## Sequences and site

Target, a bacterial DUF1232 domain-containing protein: MFMIFGFKRRKHPLPKFPPAIAPMFRQLCEALPEENIDEYKKEVEAALAAVREEAANNDRINLPLAEKLAERCMHLLSIYPELSEDKRALAIGAIRYFVVEEDPMSESKFAAGFDDDVKVMNHVLEELGLEDQYIELY

Starting binder, a nanobody: EVQLVESGGGLVQPGGSLRLSCTASGMSSNYYIMGWYRQAPGNQRELAATITSGGKTNYADSVKGRFTISRDKNTVYLQMNSLKPEDTAVYYCHLMQMYKGGKIRNYWGQGTQVTVSS

Predicted starting complex, target first:
Amino acid sequence: MFMIFGFKRRKHPLPKFPPAIAPMFRQLCEALPEENIDEYKKEVEAALAAVREEAANNDRINLPLAEKLAERCMHLLSIYPELSEDKRALAIGAIRYFVVEEDPMSESKFAAGFDDDVKVMNHVLEELGLEDQYIELY
Amino acid sequence: EVQLVESGGGLVQPGGSLRLSCTASGMSSNYYIMGWYRQAPGNQRELAATITSGGKTNYADSVKGRFTISRDKNTVYLQMNSLKPEDTAVYYCHLMQMYKGGKIRNYWGQGTQVTVSS
């Protein structure tokens, strides 16, 4: 990390898109009508609220990272009307991956953390030409 | 705990119509695909129609324009119009649920017989 002057620089190439998630991500990438935007805003808010609730009793939860992810989801929704169909599908894919439930066989909520969510979001931001909005993992 | 309850099969003459339904209970993800696959005797099970939790539909070429899949909450319907003898098969409800980390779980109904015969 080269945080020499309070200006954040990306030290490493973006992490590769997680191969195990790729088939599911492609299924999540579904261009939806603009009238669904408000519903997705509510879903993002609900997902973040669930993280906040768990973080109140579990200091291993990376709440600041989840908050950055939610902010990026809200930004994608704010520009959604301006996106082409294929870019809409990608935006929805990233948002859906953020809000998707944990497998009920999982031992604890949010145990996997948010590293994969960041990799998915950064991939989508790159595809949309929004590299200045990448989330740093390091 | 996931249960798929199918109904609507039967015997119908060519050109007739049937409506299949499938209700899923015990679902634990808001992100899923539901639909029907069909299997005629001696053949492999094949996709007929699917619908995502977001409403996106997909159809086999052999049924496009004749079959319509729709969803109301956790129940999906397959409206089958202009039925042909080659539509005769056991129709299986299918649910695929998607979870964080790329995890996918698949569930199948018991199947319902559709017979199109003159």

Residues are numbered sequentially along each chain, not by an antibody scheme. Every pose and outcome below was computed by structure prediction, and none has been tested at the bench.

The target site had three parts. Met24, Gln27 and Leu28 formed a largely oily helical patch. Glu30, Glu43 and Arg96 added charge nearby. A loop running through Glu101, Glu102, Asp103 and Pro104 was strongly acidic. In the starting pose, the binder's Tyr31 lay over Leu28 and Arg96, Met98 covered Met24 and Gln27, Tyr99 sat against the acidic loop, and Lys100 reached Asp117.

## Trial 1: Met96Tyr + Gly102Thr

Both edits were in CDR3 of the starting design. Met96 had no steady target contact, and Gly102 only grazed Ala20, Ile21, Met24 and Tyr97.

log: mut=Met96Tyr + Gly102Thr vs ref=the running best -> worse, as predicted. The starting design stayed.

Tyr96 gained a hydrogen bond to the target's Gln27, and Thr102 packed against Ile21 and Met24. Meanwhile, binder residues Ser29 and Asn30 lost their hydrogen bonds to Glu101. The new contacts may not have repaid that loss.

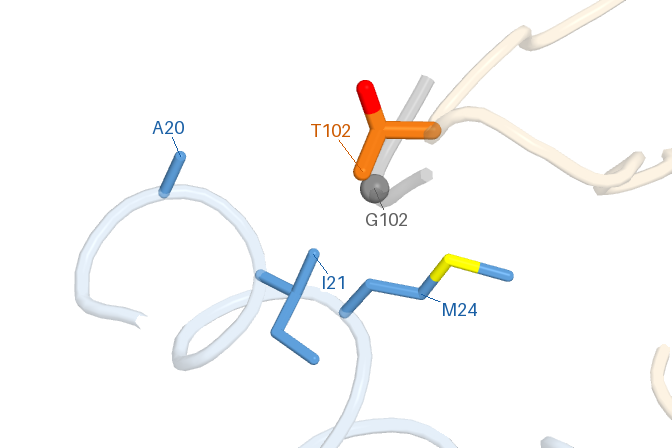
Close-up of Gly102Thr near target residues Ala20, Ile21 and Met24, with the old side chain gray, the new one orange and the target blue. These views use one predicted model apiece and draw its polar contacts as dashes; the text goes by what most predictions agree on, which may be fewer bonds.

## Trial 2: Asn30Arg + Tyr31Phe

Both edits were in CDR1. Asn30 hydrogen-bonded to Glu101 through both backbone and side chain. Tyr31 packed on Leu28, Arg96, Val99 and Val100 and hydrogen-bonded to Glu43.

Assuming the binder acquires Asn30Arg + Tyr31Phe, the complex with the target is predicted to be more stable. Both edits were carried forward.

Arg30 formed salt bridges with Glu43 and Glu101. Phe31 kept all of Tyr31's packing but lost the hydrogen bond to Glu43. A likely reason is that a positive charge suits this acidic corner, though the pair was not tested apart.

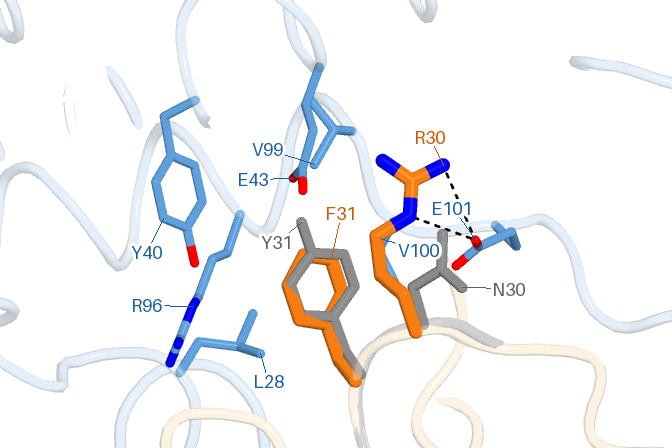
Close-up of Asn30Arg and Tyr31Phe near target residues Leu28, Glu43, Arg96 and Glu101.

## Trial 3: Ile33Tyr + Met98Phe

Ile33, in CDR1, barely reached Gln27. Met98, in CDR3, packed on Met24, Gln27 and Leu28.

I'd call Ile33Tyr + Met98Phe a predicted winner for binding the target. Both edits joined the running best.

Tyr33 hydrogen-bonded to Arg96 and to the backbone of Gln27, while Phe98 held the same three residues as Met98. Tyrosine probably helped by bringing a polar group to a spot where isoleucine had none to offer. The share owed to Phe98 is unknown.

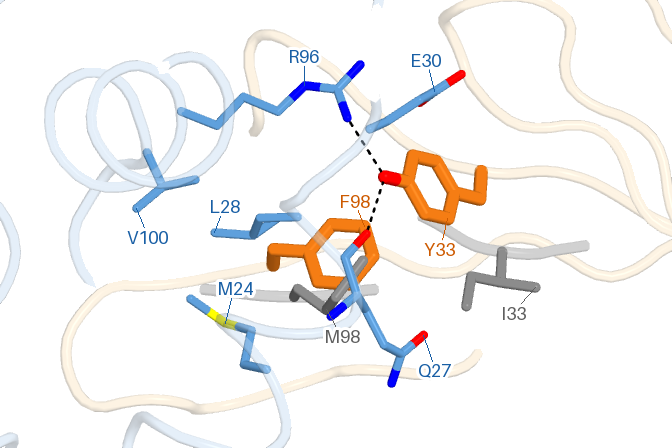
Close-up of Ile33Tyr and Met98Phe near target residues Met24, Gln27, Leu28 and Arg96.

## Trial 4: Phe31Gly + Phe98Ser

Phe31 packed on Leu28, Arg96, Val99 and Val100. Phe98 covered Met24, Gln27 and Leu28.

Here Phe31Gly + Phe98Ser is examined. Binding to the target is predicted to be greatly diminished by it. The running best was unchanged.

The model gave no dependable placement for the variant, so new contacts can't be read. The likely cause is the loss of two large aromatic side chains from an oily surface.

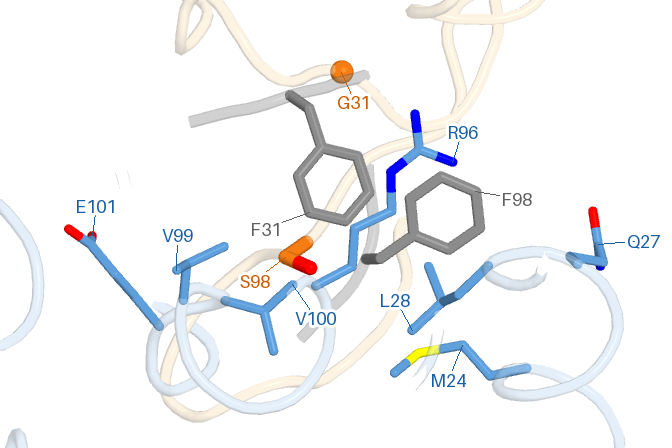
Close-up of Phe31Gly and Phe98Ser, with the variant laid onto the earlier design's pose, near target residues Met24, Leu28, Arg96 and Val100.

## Trial 5: Ser53Gly + Gly54Thr

Both edits were in CDR2. Ser53 hydrogen-bonded to Arg96, and Gly54 made only slight contact with Glu30, Leu32 and Arg96.

Next to the running best, the Ser53Gly + Gly54Thr variant is predicted to bind the target far worse. It was dropped.

Gly53 and Thr54 both hydrogen-bonded to Glu30. However, Arg96 lost its bonds from Ser53 and Tyr33, and the binder's Ile104 came off Met24. The gains at Glu30 perhaps came at the expense of better contacts elsewhere.

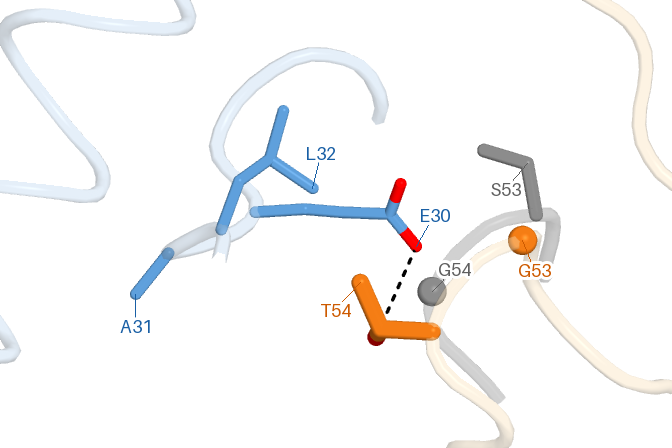
Close-up of Ser53Gly and Gly54Thr, with the old binder laid onto the new pose, near target residues Glu30, Ala31 and Leu32.

## Trial 6: Tyr99Gln + Ile104Trp

Both edits were in CDR3. Tyr99 packed on Glu102, Asp103 and Pro104, and Ile104 packed on Met24.

log: mut=Tyr99Gln + Ile104Trp vs ref=the running best -> far worse, by prediction. The running best stood.

No trustworthy pose emerged. Glutamine lacks the aromatic ring that had lain against the loop, and tryptophan is much bulkier than isoleucine. Either change could be responsible.

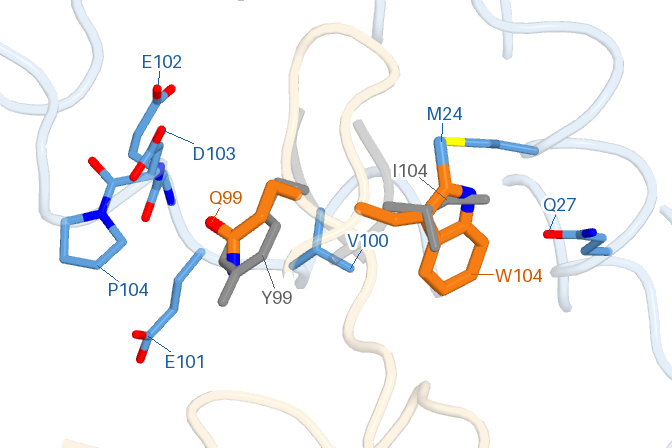
Close-up of Tyr99Gln and Ile104Trp near target residues Met24, Glu102, Asp103 and Pro104.

## Trial 7: Phe31Gly + Ile104Leu

Phe31 still packed on Leu28, Arg96, Val99 and Val100, and Ile104 on Met24.

Assuming the binder acquires Phe31Gly + Ile104Leu, the complex with the target is predicted to be far less stable. Neither edit was kept.

The binder shifted, and neither new residue held a steady contact. Arg30 also lost its salt bridge with Glu101. Removing the bulk at position 31 probably loosened this side of the interface, though Leu104 may have contributed.

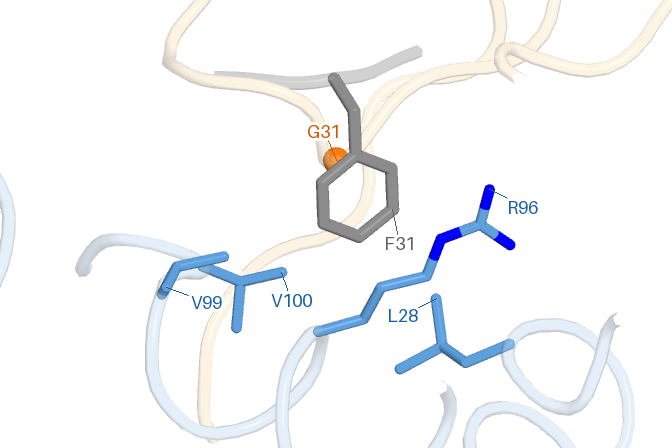
Close-up of Phe31Gly near target residues Leu28, Arg96, Val99 and Val100.

## Trial 8: Ser53Pro + Phe98Ile + Ile104Leu

Ser53 hydrogen-bonded to Arg96, Phe98 packed on Met24, Gln27 and Leu28, and Ile104 packed on Met24.

I'd call Ser53Pro + Phe98Ile + Ile104Leu a clear predicted loser for binding the target. The running best remained in place.

Ile98 kept only Met24, Leu104 held nothing steadily, and Pro53 just brushed Glu30 and Arg96. Isoleucine is oily but smaller than phenylalanine, which may explain the thinner cover at position 98.

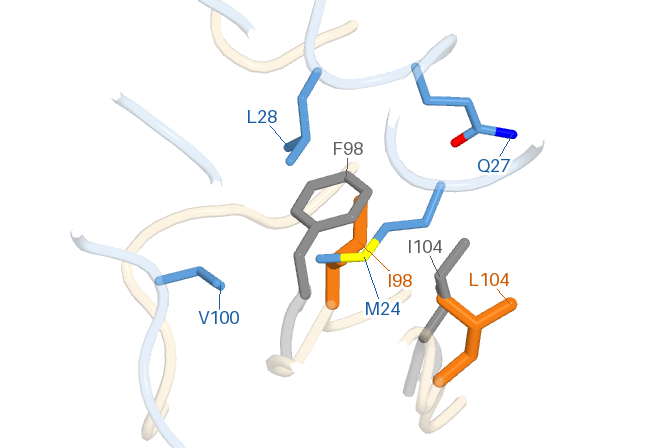
Close-up of Phe98Ile and Ile104Leu near target residues Met24, Gln27 and Leu28.

## Trial 9: Phe98His + Gly101Asn

Phe98 held its oily patch, and the backbone of Gly101 hydrogen-bonded to Tyr97.

Here Phe98His + Gly101Asn is examined. Binding to the target is predicted to be strongly diminished by it. The variant was set aside.

Again the model found no reliable pose. Histidine is more polar than phenylalanine and likely suits Met24 and Leu28 less well. The part played by Asn101 can't be separated.

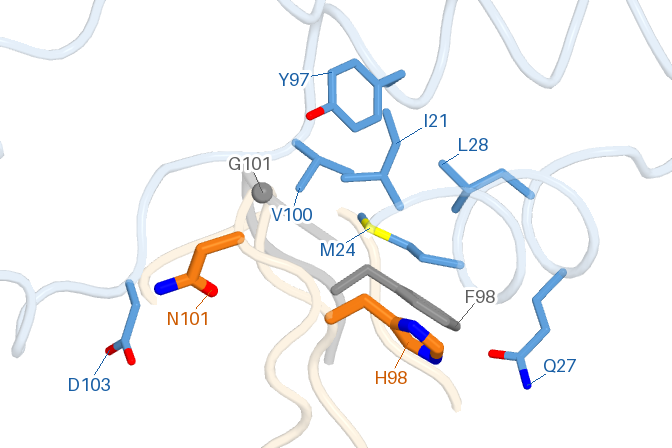
Close-up of Phe98His and Gly101Asn near target residues Met24, Gln27, Leu28 and Tyr97.

## Trial 10: Arg30Gln + Phe98Glu + Lys100Arg

Arg30 formed a salt bridge with Glu101 and packed on Glu43 and Ala47. Phe98 covered the oily patch. Lys100 formed a salt bridge with Asp117 and hydrogen-bonded to the backbone of Tyr97 and Phe98.

Next to the running best, the Arg30Gln + Phe98Glu + Lys100Arg variant is predicted to bind the target far worse. Nothing was carried forward.

The binder moved to a different pose, and all three new residues lost steady contact. A negative charge at position 98 is a plausible culprit, since it suits neither an oily patch nor an acidic site.

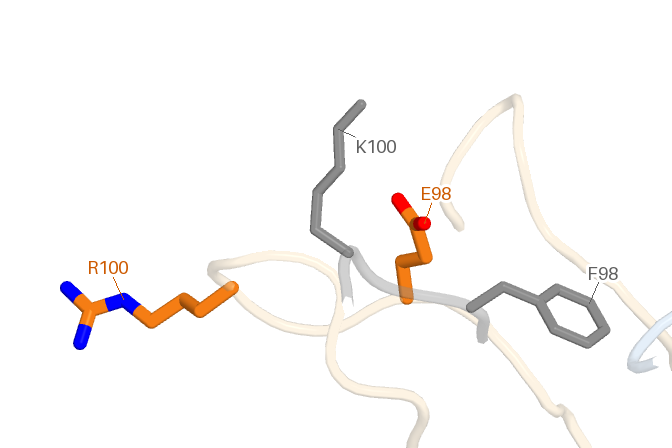
Close-up of Phe98Glu and Lys100Arg, with the old binder laid onto the new pose and no target residue close enough to be drawn.

## Trial 11: Ser53Arg + Phe98His

Ser53 hydrogen-bonded to Arg96, and Phe98 packed on Met24, Gln27 and Leu28.

log: mut=Ser53Arg + Phe98His vs ref=the running best -> far worse, again a prediction. The running best held.

Arg53 sat near the target's Arg96, where like charges should repel. His98 kept Met24 and hydrogen-bonded to Gln27 but no longer packed on Leu28. Either edit could have hurt.

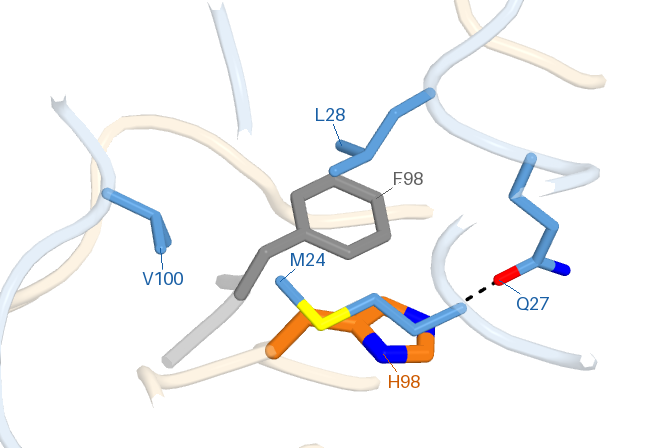
Close-up of Phe98His near target residues Met24, Gln27 and Leu28.

## Trial 12: Arg30Lys + Phe31Leu + Tyr99Phe

Arg30 bridged to Glu101, Phe31 packed on Leu28, Arg96, Val99 and Val100, and Tyr99 lay on Glu102, Asp103 and Pro104.

Assuming the binder acquires Arg30Lys + Phe31Leu + Tyr99Phe, the complex with the target is predicted to be more stable. All three edits entered the running best.

Lys30 only grazed Glu43, Leu31 kept Leu28 and Arg96, and Phe99 kept all three of its partners. Ser53 lost its bond to Arg96. Each edit preserved the general character of the side chain, but the contacts do not explain the gain.

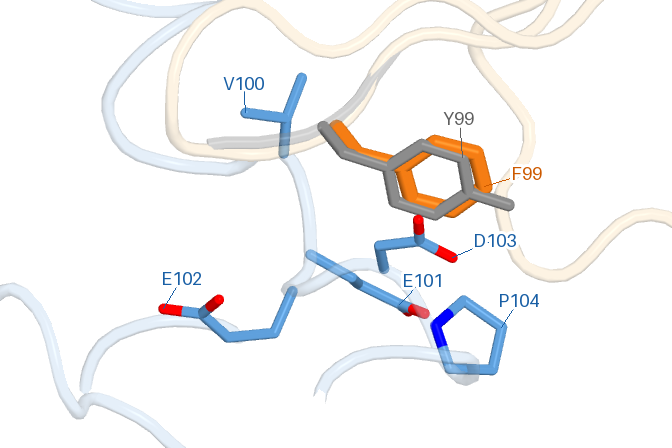
Close-up of Tyr99Phe near target residues Glu102, Asp103 and Pro104.

## Trial 13: Phe98Arg + Lys100Arg

Phe98 packed on Met24, Gln27 and Leu28. Lys100 formed a salt bridge with Asp117 and packed on Tyr97, Val100, Glu101 and Glu102.

I'd call Phe98Arg + Lys100Arg a heavy predicted loser for binding the target. The running best was kept.

The pose shifted. Arg98 held Met24 and hydrogen-bonded to Gln27, while Arg100 bridged to Glu102 and Asp117. Tyr33 lost its bonds to Glu30 and Arg96. A charged side chain at position 98 probably fits the oily patch poorly, even with acidic residues in the wider site.

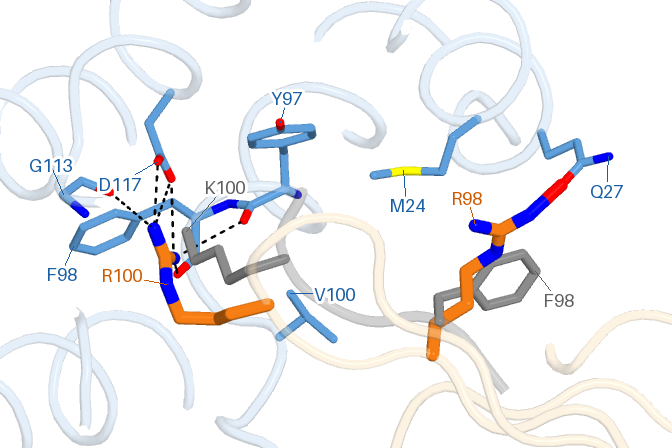
Close-up of Phe98Arg and Lys100Arg near target residues Met24, Gln27, Tyr97 and Asp117.

## Trial 14: Phe99Leu + Arg105Asn

Phe99 packed on Glu102, Asp103 and Pro104. Arg105 formed a salt bridge with Asp103 and packed on Met105.

Here Phe99Leu + Arg105Asn is examined. Binding to the target is predicted to be essentially unaffected by it. The running best was not replaced.

Leu99 packed on Glu101, Asp103 and Pro104, but Asn105 had no steady contact. New contacts from Ser28 and Ser29 to Glu101 may have offset the lost salt bridge.

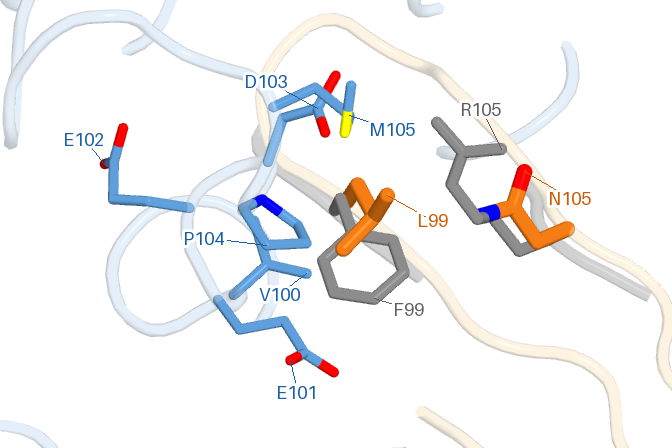
Close-up of Phe99Leu and Arg105Asn near target residues Glu102, Asp103, Pro104 and Met105.

## Trial 15: Thr52Gly + Gly102Ala

Thr52, in CDR2, hydrogen-bonded to Glu30. Gly102 lay lightly near Ala20, Ile21, Met24 and Tyr97.

Next to the running best, the Thr52Gly + Gly102Ala variant is predicted to bind the target far worse. It went no further.

Gly52 lost the Glu30 bond, having no side chain to make it. Ala102 packed on Ile21, but Leu31 came off Leu28 and Tyr33 lost Arg96. Even a small side chain at position 102 may crowd the helix, though Gly52 could be the cause.

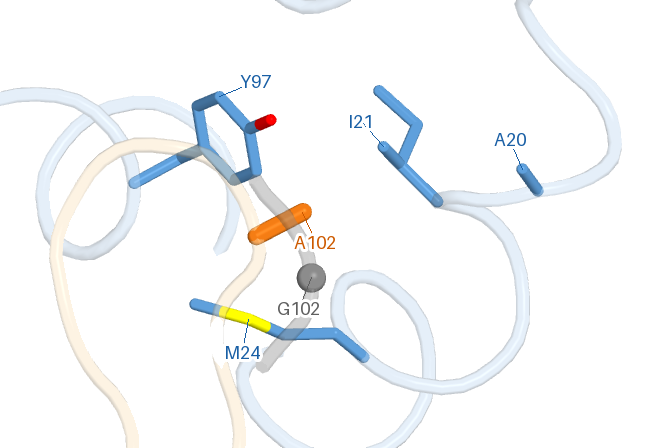
Close-up of Gly102Ala near target residues Ala20, Ile21, Met24 and Tyr97.

## Trial 16: Thr52Asp + Gly54Asn

Thr52 hydrogen-bonded to Glu30, as did the backbone of Gly54.

log: mut=Thr52Asp + Gly54Asn vs ref=the running best -> far worse, as modelled. The running best carried on.

Asp52 formed a salt bridge with Arg96 but sat close to Glu30, a like charge. Asn54 bonded to Tyr40 and Arg96, while Tyr33 lost its hold on Gln27 and Arg96. Repulsion from Glu30 is one likely cost.

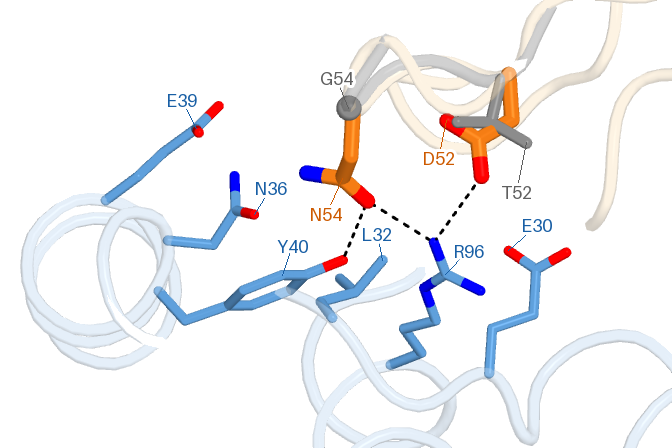
Close-up of Thr52Asp and Gly54Asn, with the old binder laid onto the new pose, near target residues Glu30, Leu32, Tyr40 and Arg96.

## Trial 17: Gly54Leu + Ile104Leu

The backbone of Gly54 hydrogen-bonded to Glu30, and Ile104 packed on Met24.

Assuming the binder acquires Gly54Leu + Ile104Leu, the complex with the target is predicted to be less stable. The running best stayed as it was.

Leu54 packed on Glu30, Leu32 and Arg96 but lost the backbone bond. Leu104 kept Met24. An oily side chain beside two charged residues may be a poor trade for that bond.

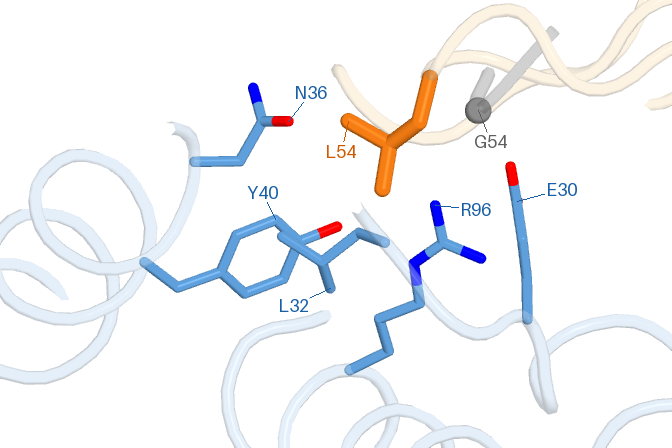
Close-up of Gly54Leu near target residues Glu30, Leu32 and Arg96.

## Final design

The overall best was the variant from trial 12, predicted to bind far better than the start. It carries Asn30Lys, Tyr31Leu, Ile33Tyr, Met98Phe and Tyr99Phe.

Final binder: EVQLVESGGGLVQPGGSLRLSCTASGMSSKLYYMGWYRQAPGNQRELAATITSGGKTNYADSVKGRFTISRDKNTVYLQMNSLKPEDTAVYYCHLMQFFKGGKIRNYWGQGTQVTVSS

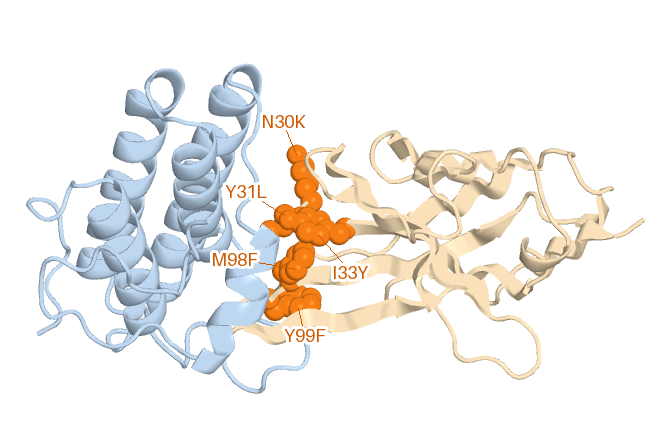
The whole final complex, with the target pale blue, the binder pale orange and the side chains that differ from the start as orange spheres.

## What this target wants from a binder

Every trial combined edits, so these lessons describe what the predictions favor, not proven single effects.

Position 98 should carry a large, oily side chain over Met24, Gln27 and Leu28. Phenylalanine was in the best design, while serine, isoleucine, histidine, glutamate and arginine appeared only in losing variants. Position 31 also favors oily bulk: phenylalanine and leucine both came through in improved variants, and glycine failed twice.

Tyrosine at position 33 is favored for its polar reach to Gln27, Glu30 and Arg96. At position 99, phenylalanine or leucine can cover the acidic loop, whereas glutamine fell in a losing pair. Position 30 did well with arginine or lysine, although lysine's contact was faint.

Keep Lys100, which ties the loop to Asp117; arginine there appeared only alongside damaging changes at position 98. Arg105 looks more replaceable, since its salt bridge disappeared at no clear cost.

Around Glu30, keep Thr52 and Gly54, and avoid a negative charge at position 52. Small Gly102 is also the safer choice, and Ile104 is best left alone, with its replacements found only in losing variants. Finally, avoid adding positive charge beside Arg96, and don't judge a variant by new contacts alone: several gained some and were still predicted to bind worse.